Nanobody replacements against a STAS domain protein

The target is a STAS domain-containing protein from Desulfobacter: MDIHIDECSNALVISVAGKIDASNSTEIEKEIAASTATVQKIVILDLQGLEYMSSAGLRVVLISAKNLKAKKQDLLISGLQGPVKDVFELSGFYSIFKIFPTLEEALNSIGS

The starting nanobody, numbered sequentially rather than by an antibody scheme, is: EVQLVESGGGLVQAGGSLRLSCVASGIIIDDHLLAWYRQPPGNERDWVATILDDATLYADSVKGRFTVSRDNAKNTLYLQMNSLEPEDTATYYCWDLGYDIWGQGTLVTVSS

Structure prediction before any mutation:
């Protein structure tokens, strides 16, 4: 599991690659909270490199979105593929989050 | 053997209420992502509600009227449906992400 943070002019991009499950979800949650704590930008969670996500991983997404909403910040999601995309669809996440096929499309949505 | 069994459907007048149950057997659902779907006659299944731990998500069409909950001691998922409308007529299914299984469904008919 790799996490990379890249601050762009109008967004904070958090990229997670590999797998998110119960063994690492708490650490990923803390990293997201730490990286977003002092930044007042739109946050993009880029999951293009993610191969697997359990319910523990979906819990992290929900908690992170709730915490950002309390700060009046949006969470965007990009790059869902394969089984991870299926899990987001079946869980109802497409109905409540702004989800983009690619990071570039998510960034473009902000630039206007 | 892993099973989900829905019950509590029936005929109800518009404005009425029903509580659906989904009893799980062969698994413990405590930390699972669980969802309710519905399939109106002649239509595809539509997402209704999701529960994961304390987090609940609702389709816009049911917000404020439906409440999803679970009783871990009874290994049961619930859907409390209030202020029912004829458009809520459907077969209601529960779904468990962890095992990727569906129940058989319970029919709800709302008459005008």
């Amino acid at each position: 599991m790799d996490i990379h943070i890249d601050e762009c002019s109008n967004a904070l991009v958090i990229s997670v690659a590999g797998k998110i499950d119960a063994s690492n979800s708490t650490e990923i949650e803390k990293e997201i909270a730490a990286s977003t704590a002092t930044v007042q930008k739109i946050v993009i969670l880029d999951l293009q490199g993610l191969e697997y996500m359990s319910s523990a991983g979906l819990r992290v997404v929900l908690i992170s979105a709730k915490n950002l909403k309390a700060k009046k910040q949006d969470l965007l999601i990009s790059g869902l593929q394969g089984p991870v995309k299926d899990v987001f669809e079946l869980s109802g996440f497409y109905s409540i989050f702004k989800i983009f096929p690619t990071l570039e499309e998510a960034l473009n949505s902000i630039g206007s | 053997e892993v099973q989900l069994v829905e019950s509590g459907g029936g005929l109800v007048q518009a404005g009425g209420s029903l509580r659906l149950s989904c009893v799980a057997s062969g698994i413990i659902i405590d930390d699972h992502l669980l969802a309710w779907y519905r399939q109106p006659p002649g239509n595809e299944r539509d997402w209704v509600a999701t529960i994961l731990d304390d987090a609940t998500l609702y389709a816009d069409s049911v917000k404020g009227r439906f409440t999803v909950s679970r009783d871990n001691a009874k290994n049961t998922l619930y859907l409390q449906m209030n202020s029912l409308e004829p458009e809520d007529t459907a077969t209601y299914y529960c779904w468990d992400l962890g095992y990727d299984i569906w129940g058989q469904g319970t029919l709800v008919t709302v008459s005008s």

Every structure and effect described here comes from computer prediction, not from measurement.

What does D31E do to the starting design, our first reference? Asp31, in the binder's CDR1, only grazes the target's Ser55 and Arg59. The modelled interface is essentially unchanged, and the reference stays. Glu31 forms a backbone hydrogen bond with Arg59, but the longer side chain seems to add nothing.

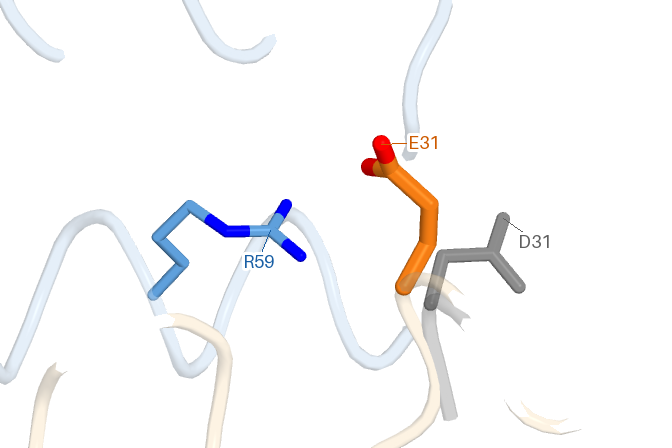
D31E beside target Arg59, with the old side chain in gray, the new in orange and target residues in blue. In every panel, a dashed line is a polar contact in that particular model; the text counts only contacts that most of the models share.

How does L52I/W95N fare? Leu52 in CDR2 rests against the target's Leu58, Arg59 and Leu62, and Trp95 in CDR3 against its Leu90. The pair is predicted to impair binding severely, and the mutant has no reliable placement on the target. Reshaping one hydrophobic contact or removing the other could be responsible.

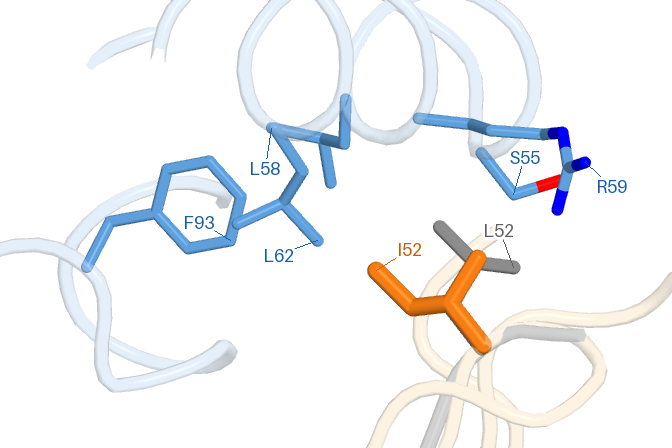
L52I with target Leu58, Arg59 and Leu62.

What follows from L33E? Leu33 in CDR1 lies against the target's Leu58 and Ser91. The modelled interface deteriorates sharply, leaving the binding mode uncertain. A carboxylate is probably costly to bury where leucine fitted against a nonpolar neighbor.

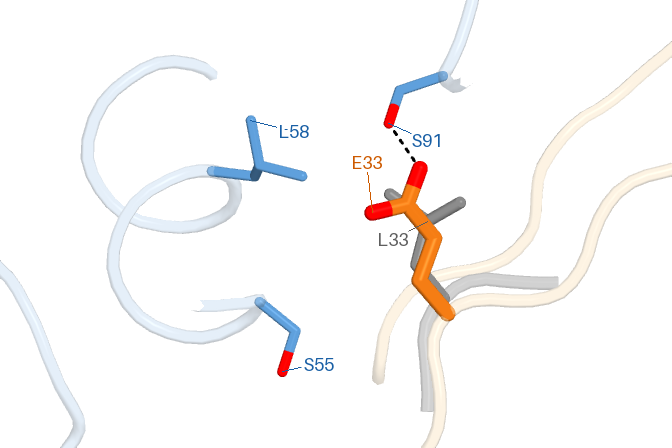
L33E with target Ser55, Leu58 and Ser91.

What about L97N? Leu97 in CDR3 touches the target's Ser55 and Val87. Predicted binding holds about level, so the replacement is not kept. Asn97 hydrogen-bonds to that serine, perhaps trading nonpolar contact for a polar one of similar worth.

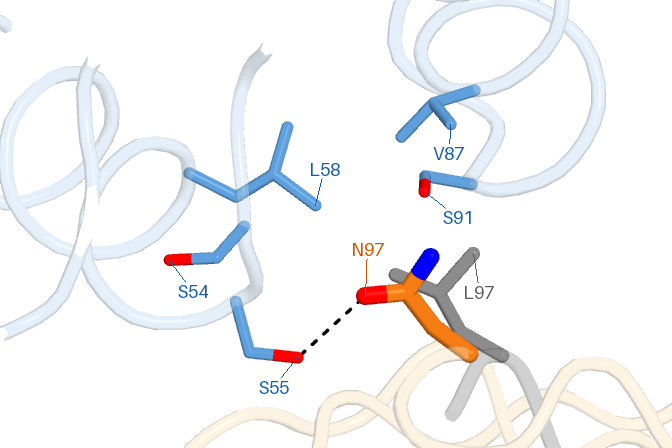
L97N with target Ser55 and Val87.

How does L97I compare, replacing the same leucine beside target Ser55 and Val87? It is expected to hurt badly, and no dependable complex emerges. Isoleucine branches right next to the backbone, unlike leucine or asparagine, so shape may matter more here than hydrophobicity.

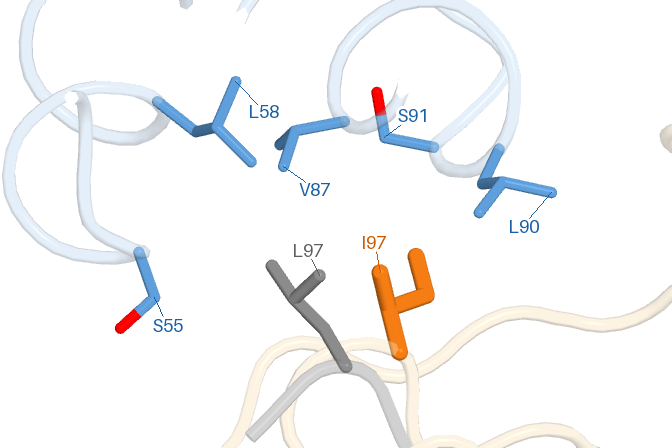
L97I with target Ser55, Leu58 and Val87.

What happens with A55F? Ala55 in CDR2 just brushes the target's Leu62. The modelled interface improves greatly, and this mutant becomes the reference. Phe55 spreads across the target's Leu62, Ile63 and Lys66, while binder Leu33 gains a backbone hydrogen bond with target Ser55. The ring probably covers a largely nonpolar stretch of helix that alanine leaves exposed.

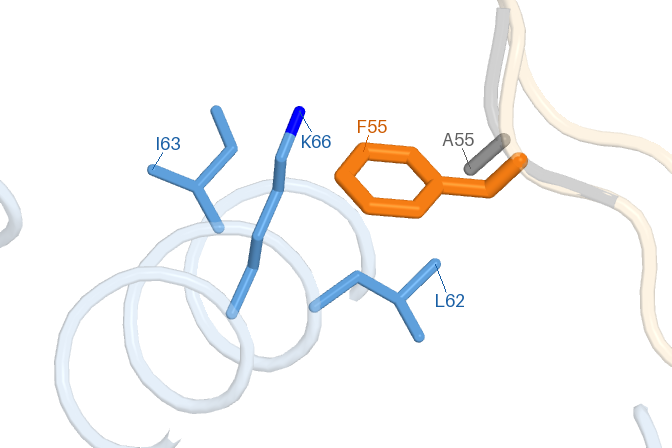
A55F with target Leu62, Ile63 and Lys66.

What is the effect of L33I/L57T? Binder Leu33 meets the target's Ser55, Leu58 and Ser91, and Leu57 in CDR2 meets its Phe93 and Ile96. Predicted binding falls far below the reference, with no trustworthy arrangement of the chains. Both new residues branch near the backbone, but this mutant cannot separate their effects.

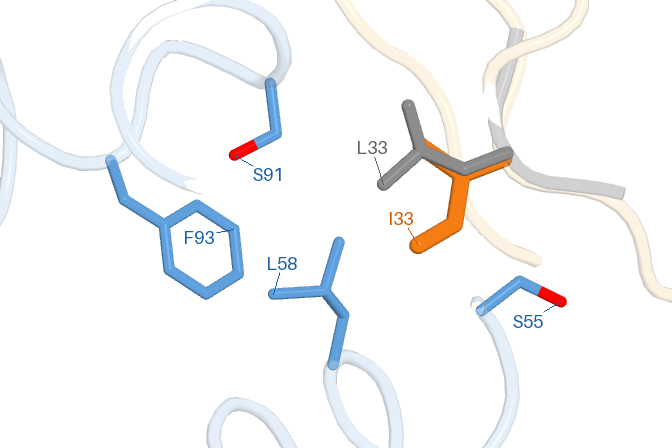
L33I, from L33I/L57T, with target Ser55, Leu58 and Ser91.

Where does F55L lead? The binder's Phe55 covers target Leu62, Ile63 and Lys66. The replacement is predicted to impair binding greatly. Leu55 reaches Arg59 and Leu62 but neither Ile63 nor Lys66. Binder Leu33 also loses its hydrogen bond, and binder Leu52 its contact with Leu62. Like alanine, leucine seems too small to span this patch.

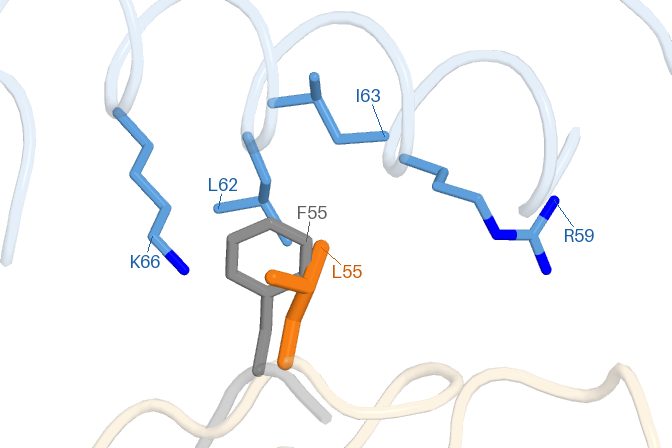
F55L with target Arg59, Leu62, Ile63 and Lys66.

What does L57T do alone? Binder Leu57 sits against the target's Phe93 and Ile96. The modelled interface deteriorates markedly. Thr57 retains Ile96 but loses Phe93, and a new contact between binder Thr50 and target Ser91 does not compensate. Threonine is probably too short and polar, and this replacement could by itself account for the L33I/L57T result.

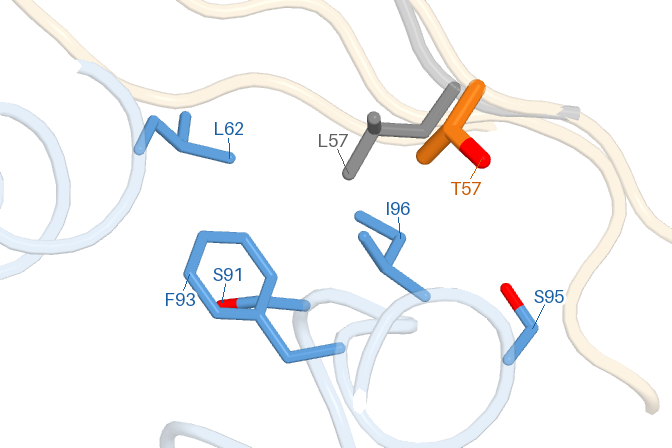
L57T with target Phe93 and Ile96.

How does A35D turn out? Ala35 in CDR1 has no lasting contact with the target. The replacement is expected to hurt greatly, and the mutant cannot be placed with confidence. No lost contact explains this, though a charge here might disturb the nanobody's fold or be buried against the target.

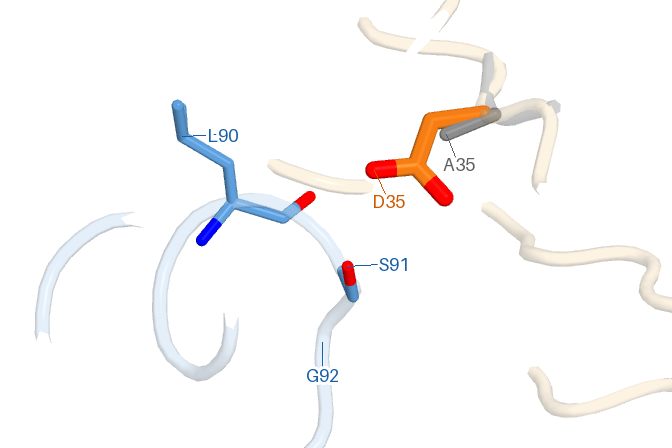
A35D, laid onto the reference's pose, with target Leu90, Ser91 and Gly92.

What comes of L33Y/D53T? Binder Leu33 contacts the target's Ser55, Leu58 and Ser91, while Asp53 in CDR2 lies against its Arg59 and forms a salt bridge. Predicted binding drops steeply, and the complex is left undefined. Tyrosine may crowd the leucine's site, and threonine cannot supply the charge pair; either could be the cause.

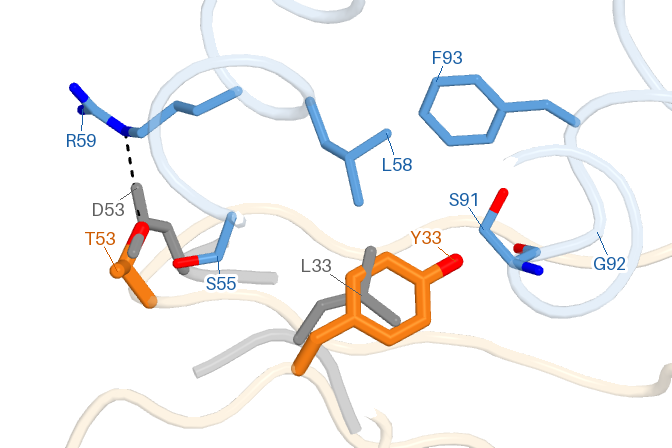
L33Y/D53T with target Ser55, Leu58, Arg59 and Ser91.

What about L33V, at the same leucine beside target Ser55, Leu58 and Ser91? The modelled interface deteriorates badly. Val33 touches Ser55 but loses the hydrogen bond and no longer reaches Leu58 or Ser91. Taken with the other mutants at this position, that suggests a need for leucine's particular length and shape.

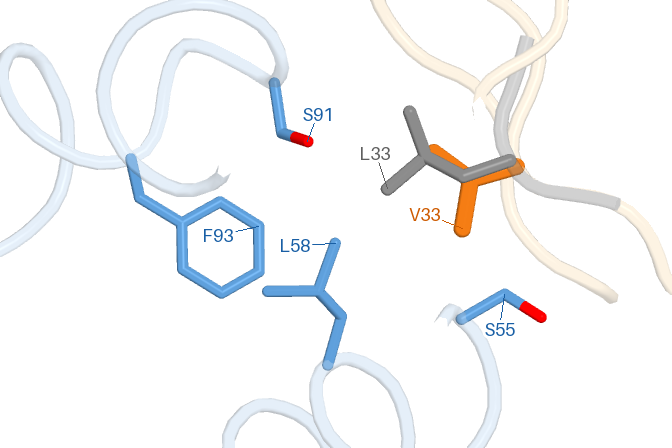
L33V with target Ser55, Leu58 and Ser91.

How does T50H/D53Q fare? Thr50 in CDR2 hydrogen-bonds to the backbone of target Ser91, and binder Asp53 pairs with target Arg59. Together the replacements are predicted to impair binding severely, with no credible docking. Histidine may be too bulky for the threonine's place, and glutamine lacks aspartate's charge, but their shares are unknown.

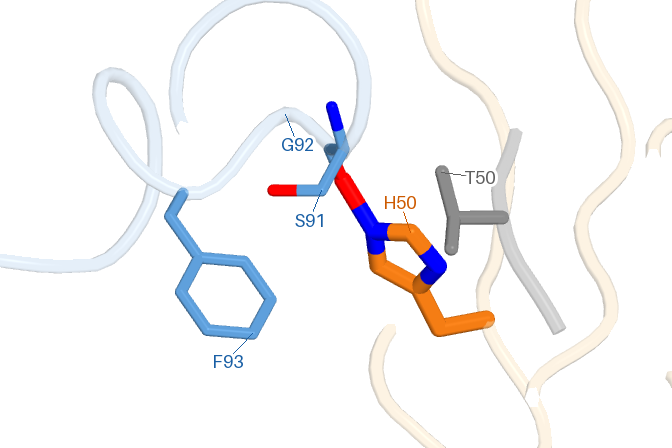
T50H with target Ser91, Gly92 and Phe93.

What follows from L57N, replacing the binder leucine that touches target Phe93 and Ile96? It is expected to hurt considerably. Asn57 hydrogen-bonds to target Ser95 and keeps Ile96, but loses Phe93. Binder Phe55 leaves Ile63 and Lys66 for Ile96, and binder Asp53 loses its close packing against Arg59. As with threonine, a small polar residue seems to support this part of CDR2 poorly.

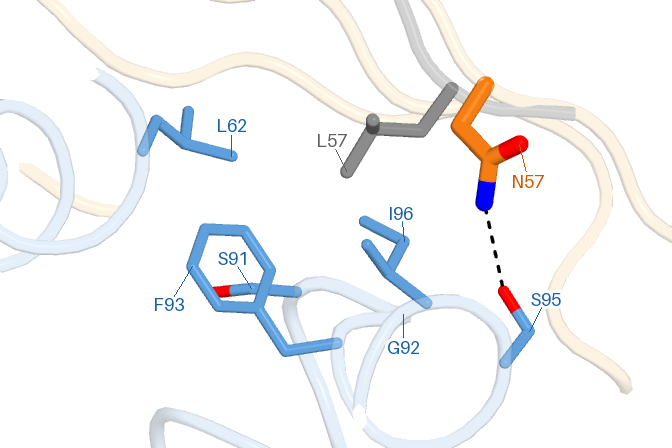
L57N with target Phe93, Ser95 and Ile96.

What does G98E do? Gly98 in CDR3 makes no persistent contact with the target. The modelled interface improves clearly, making this mutant, which also carries A55F, the reference. Glu98 nestles against target Ser55 and hydrogen-bonds to both its backbone and its side chain, while binder Leu97 gains contact with target Ser54. That serine at 55 begins a helix, where free backbone NH groups plausibly welcome a carboxylate.

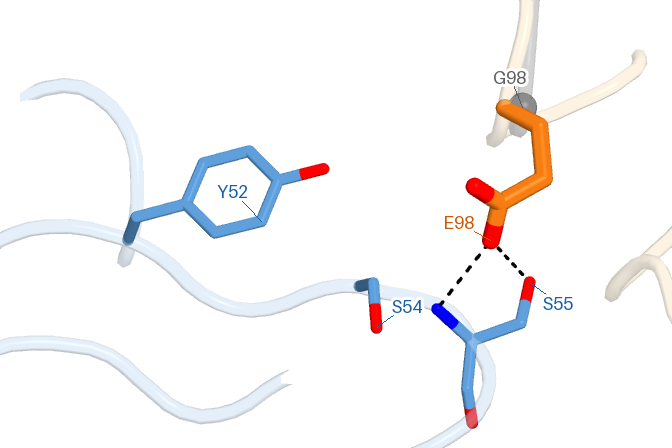
G98E with target Tyr52, Ser54 and Ser55.

What is the effect of L97A? Binder Leu97 now touches the target's Ser54 and Val87. Predicted binding scarcely moves, and the reference stands. Ala97 makes no consistent contact. Elsewhere, binder Leu33 gains target Phe93, binder Leu57 loses target Leu62, and binder Glu98 sits less closely against target Ser55. The leucine at 97 apparently contributes little.

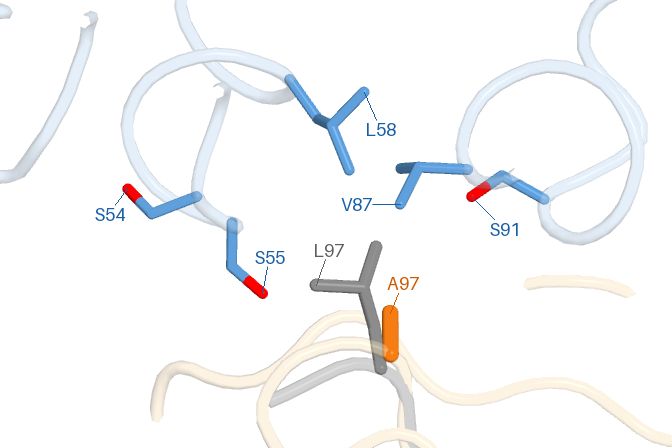
L97A with target Ser54, Ser55 and Val87.

How does L57F/L97K compare? In this reference, binder Leu57 contacts the target's Leu62, Phe93 and Ile96, and binder Leu97 its Ser54 and Val87. The pair is predicted to improve binding clearly, and both are carried into a new reference. Phe57 keeps the leucine's partners and adds target Gly92. Lys97 lies along the target's Ser54, Leu58 and Val87 and hydrogen-bonds to its Met53 backbone. Binder Glu98 gains target Ser54, while binder Trp47 loses target Ile96. The ring may fill its hydrophobic site better, and lysine offers a slender nonpolar stem with a polar tip, but neither can be credited alone.

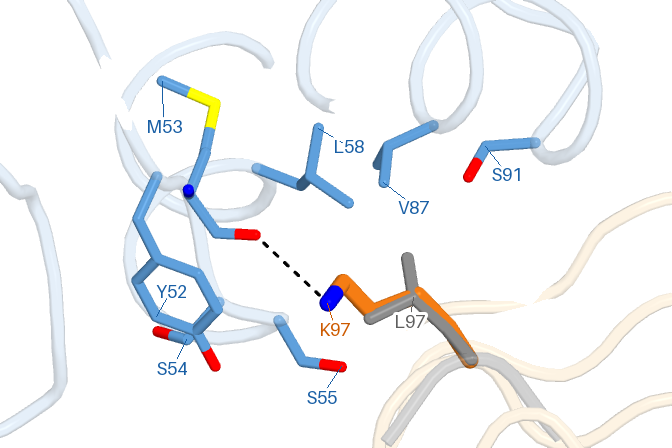
L97K, from L57F/L97K, with target Met53, Ser54, Leu58 and Val87.

What happens with D31S/E98Y? Binder Asp31 has a backbone hydrogen bond with target Arg59, and binder Glu98 touches target Ser54 and hydrogen-bonds to Ser55. The modelled interface deteriorates sharply. Ser31 preserves its bond, but Tyr98 finds no stable contact, and binder Leu33 loses its hydrogen bond to target Ser55. Losing the glutamate is the likelier cause, although the replacements are not tested separately.

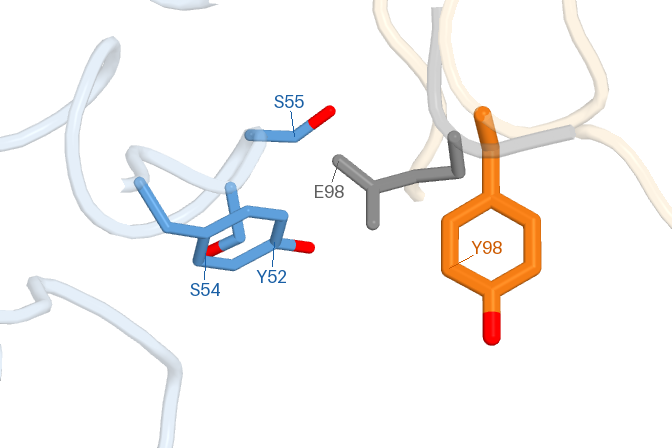
E98Y with target Tyr52, Ser54 and Ser55.

The best design overall is A55F/L57F/L97K/G98E, which has a confidently modelled interface and is predicted to bind far better than the start: EVQLVESGGGLVQAGGSLRLSCVASGIIIDDHLLAWYRQPPGNERDWVATILDDFTFYADSVKGRFTVSRDNAKNTLYLQMNSLEPEDTATYYCWDKEYDIWGQGTLVTVSS

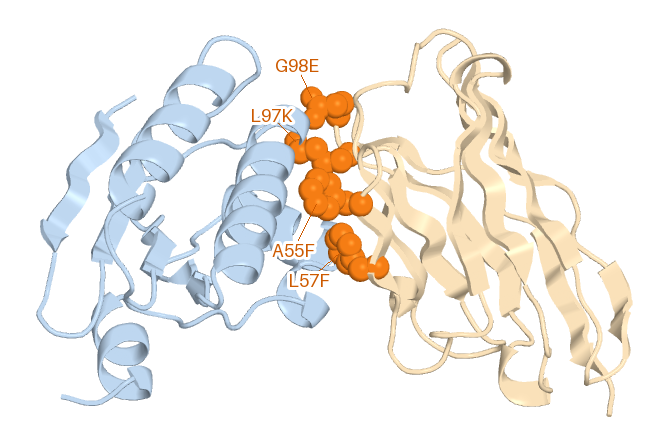
The final complex, with the target in pale blue, the binder in pale orange and side chains that differ from the start as orange spheres.

For this target, the predictions favor broad hydrophobic coverage from CDR2. Phenylalanine at binder position 55 spans the target's Leu62, Ile63 and Lys66, where alanine and leucine fall short. Position 57 does best with a large nonpolar residue against target Phe93 and Ile96, either leucine or, as tested alongside Lys97, phenylalanine. Leucine is preferred at binder position 33, against target Leu58 and Ser91.

Around this patch, the predictions favor glutamate at binder position 98, bonded to target Ser55. Position 97 accepts leucine, asparagine or alanine and carries lysine in the best design, while 31 takes either acidic residue. The binder's Thr50 bond to target Ser91, its Asp53 salt bridge to Arg59, its Leu52 against the helix around Leu62 and its Trp95 against Leu90 all look worth keeping, though they are altered only in double mutants. Framework Tyr37, Trp47 and Trp102 also meet the target, at Leu90, Gly92 and Ser95, but are untested.

The replacements to avoid, by these predictions, are acidic residues at binder positions 33 and 35, valine at 33, small polar residues at 57, isoleucine at 97, a smaller side chain at 55 and probably tyrosine at 98.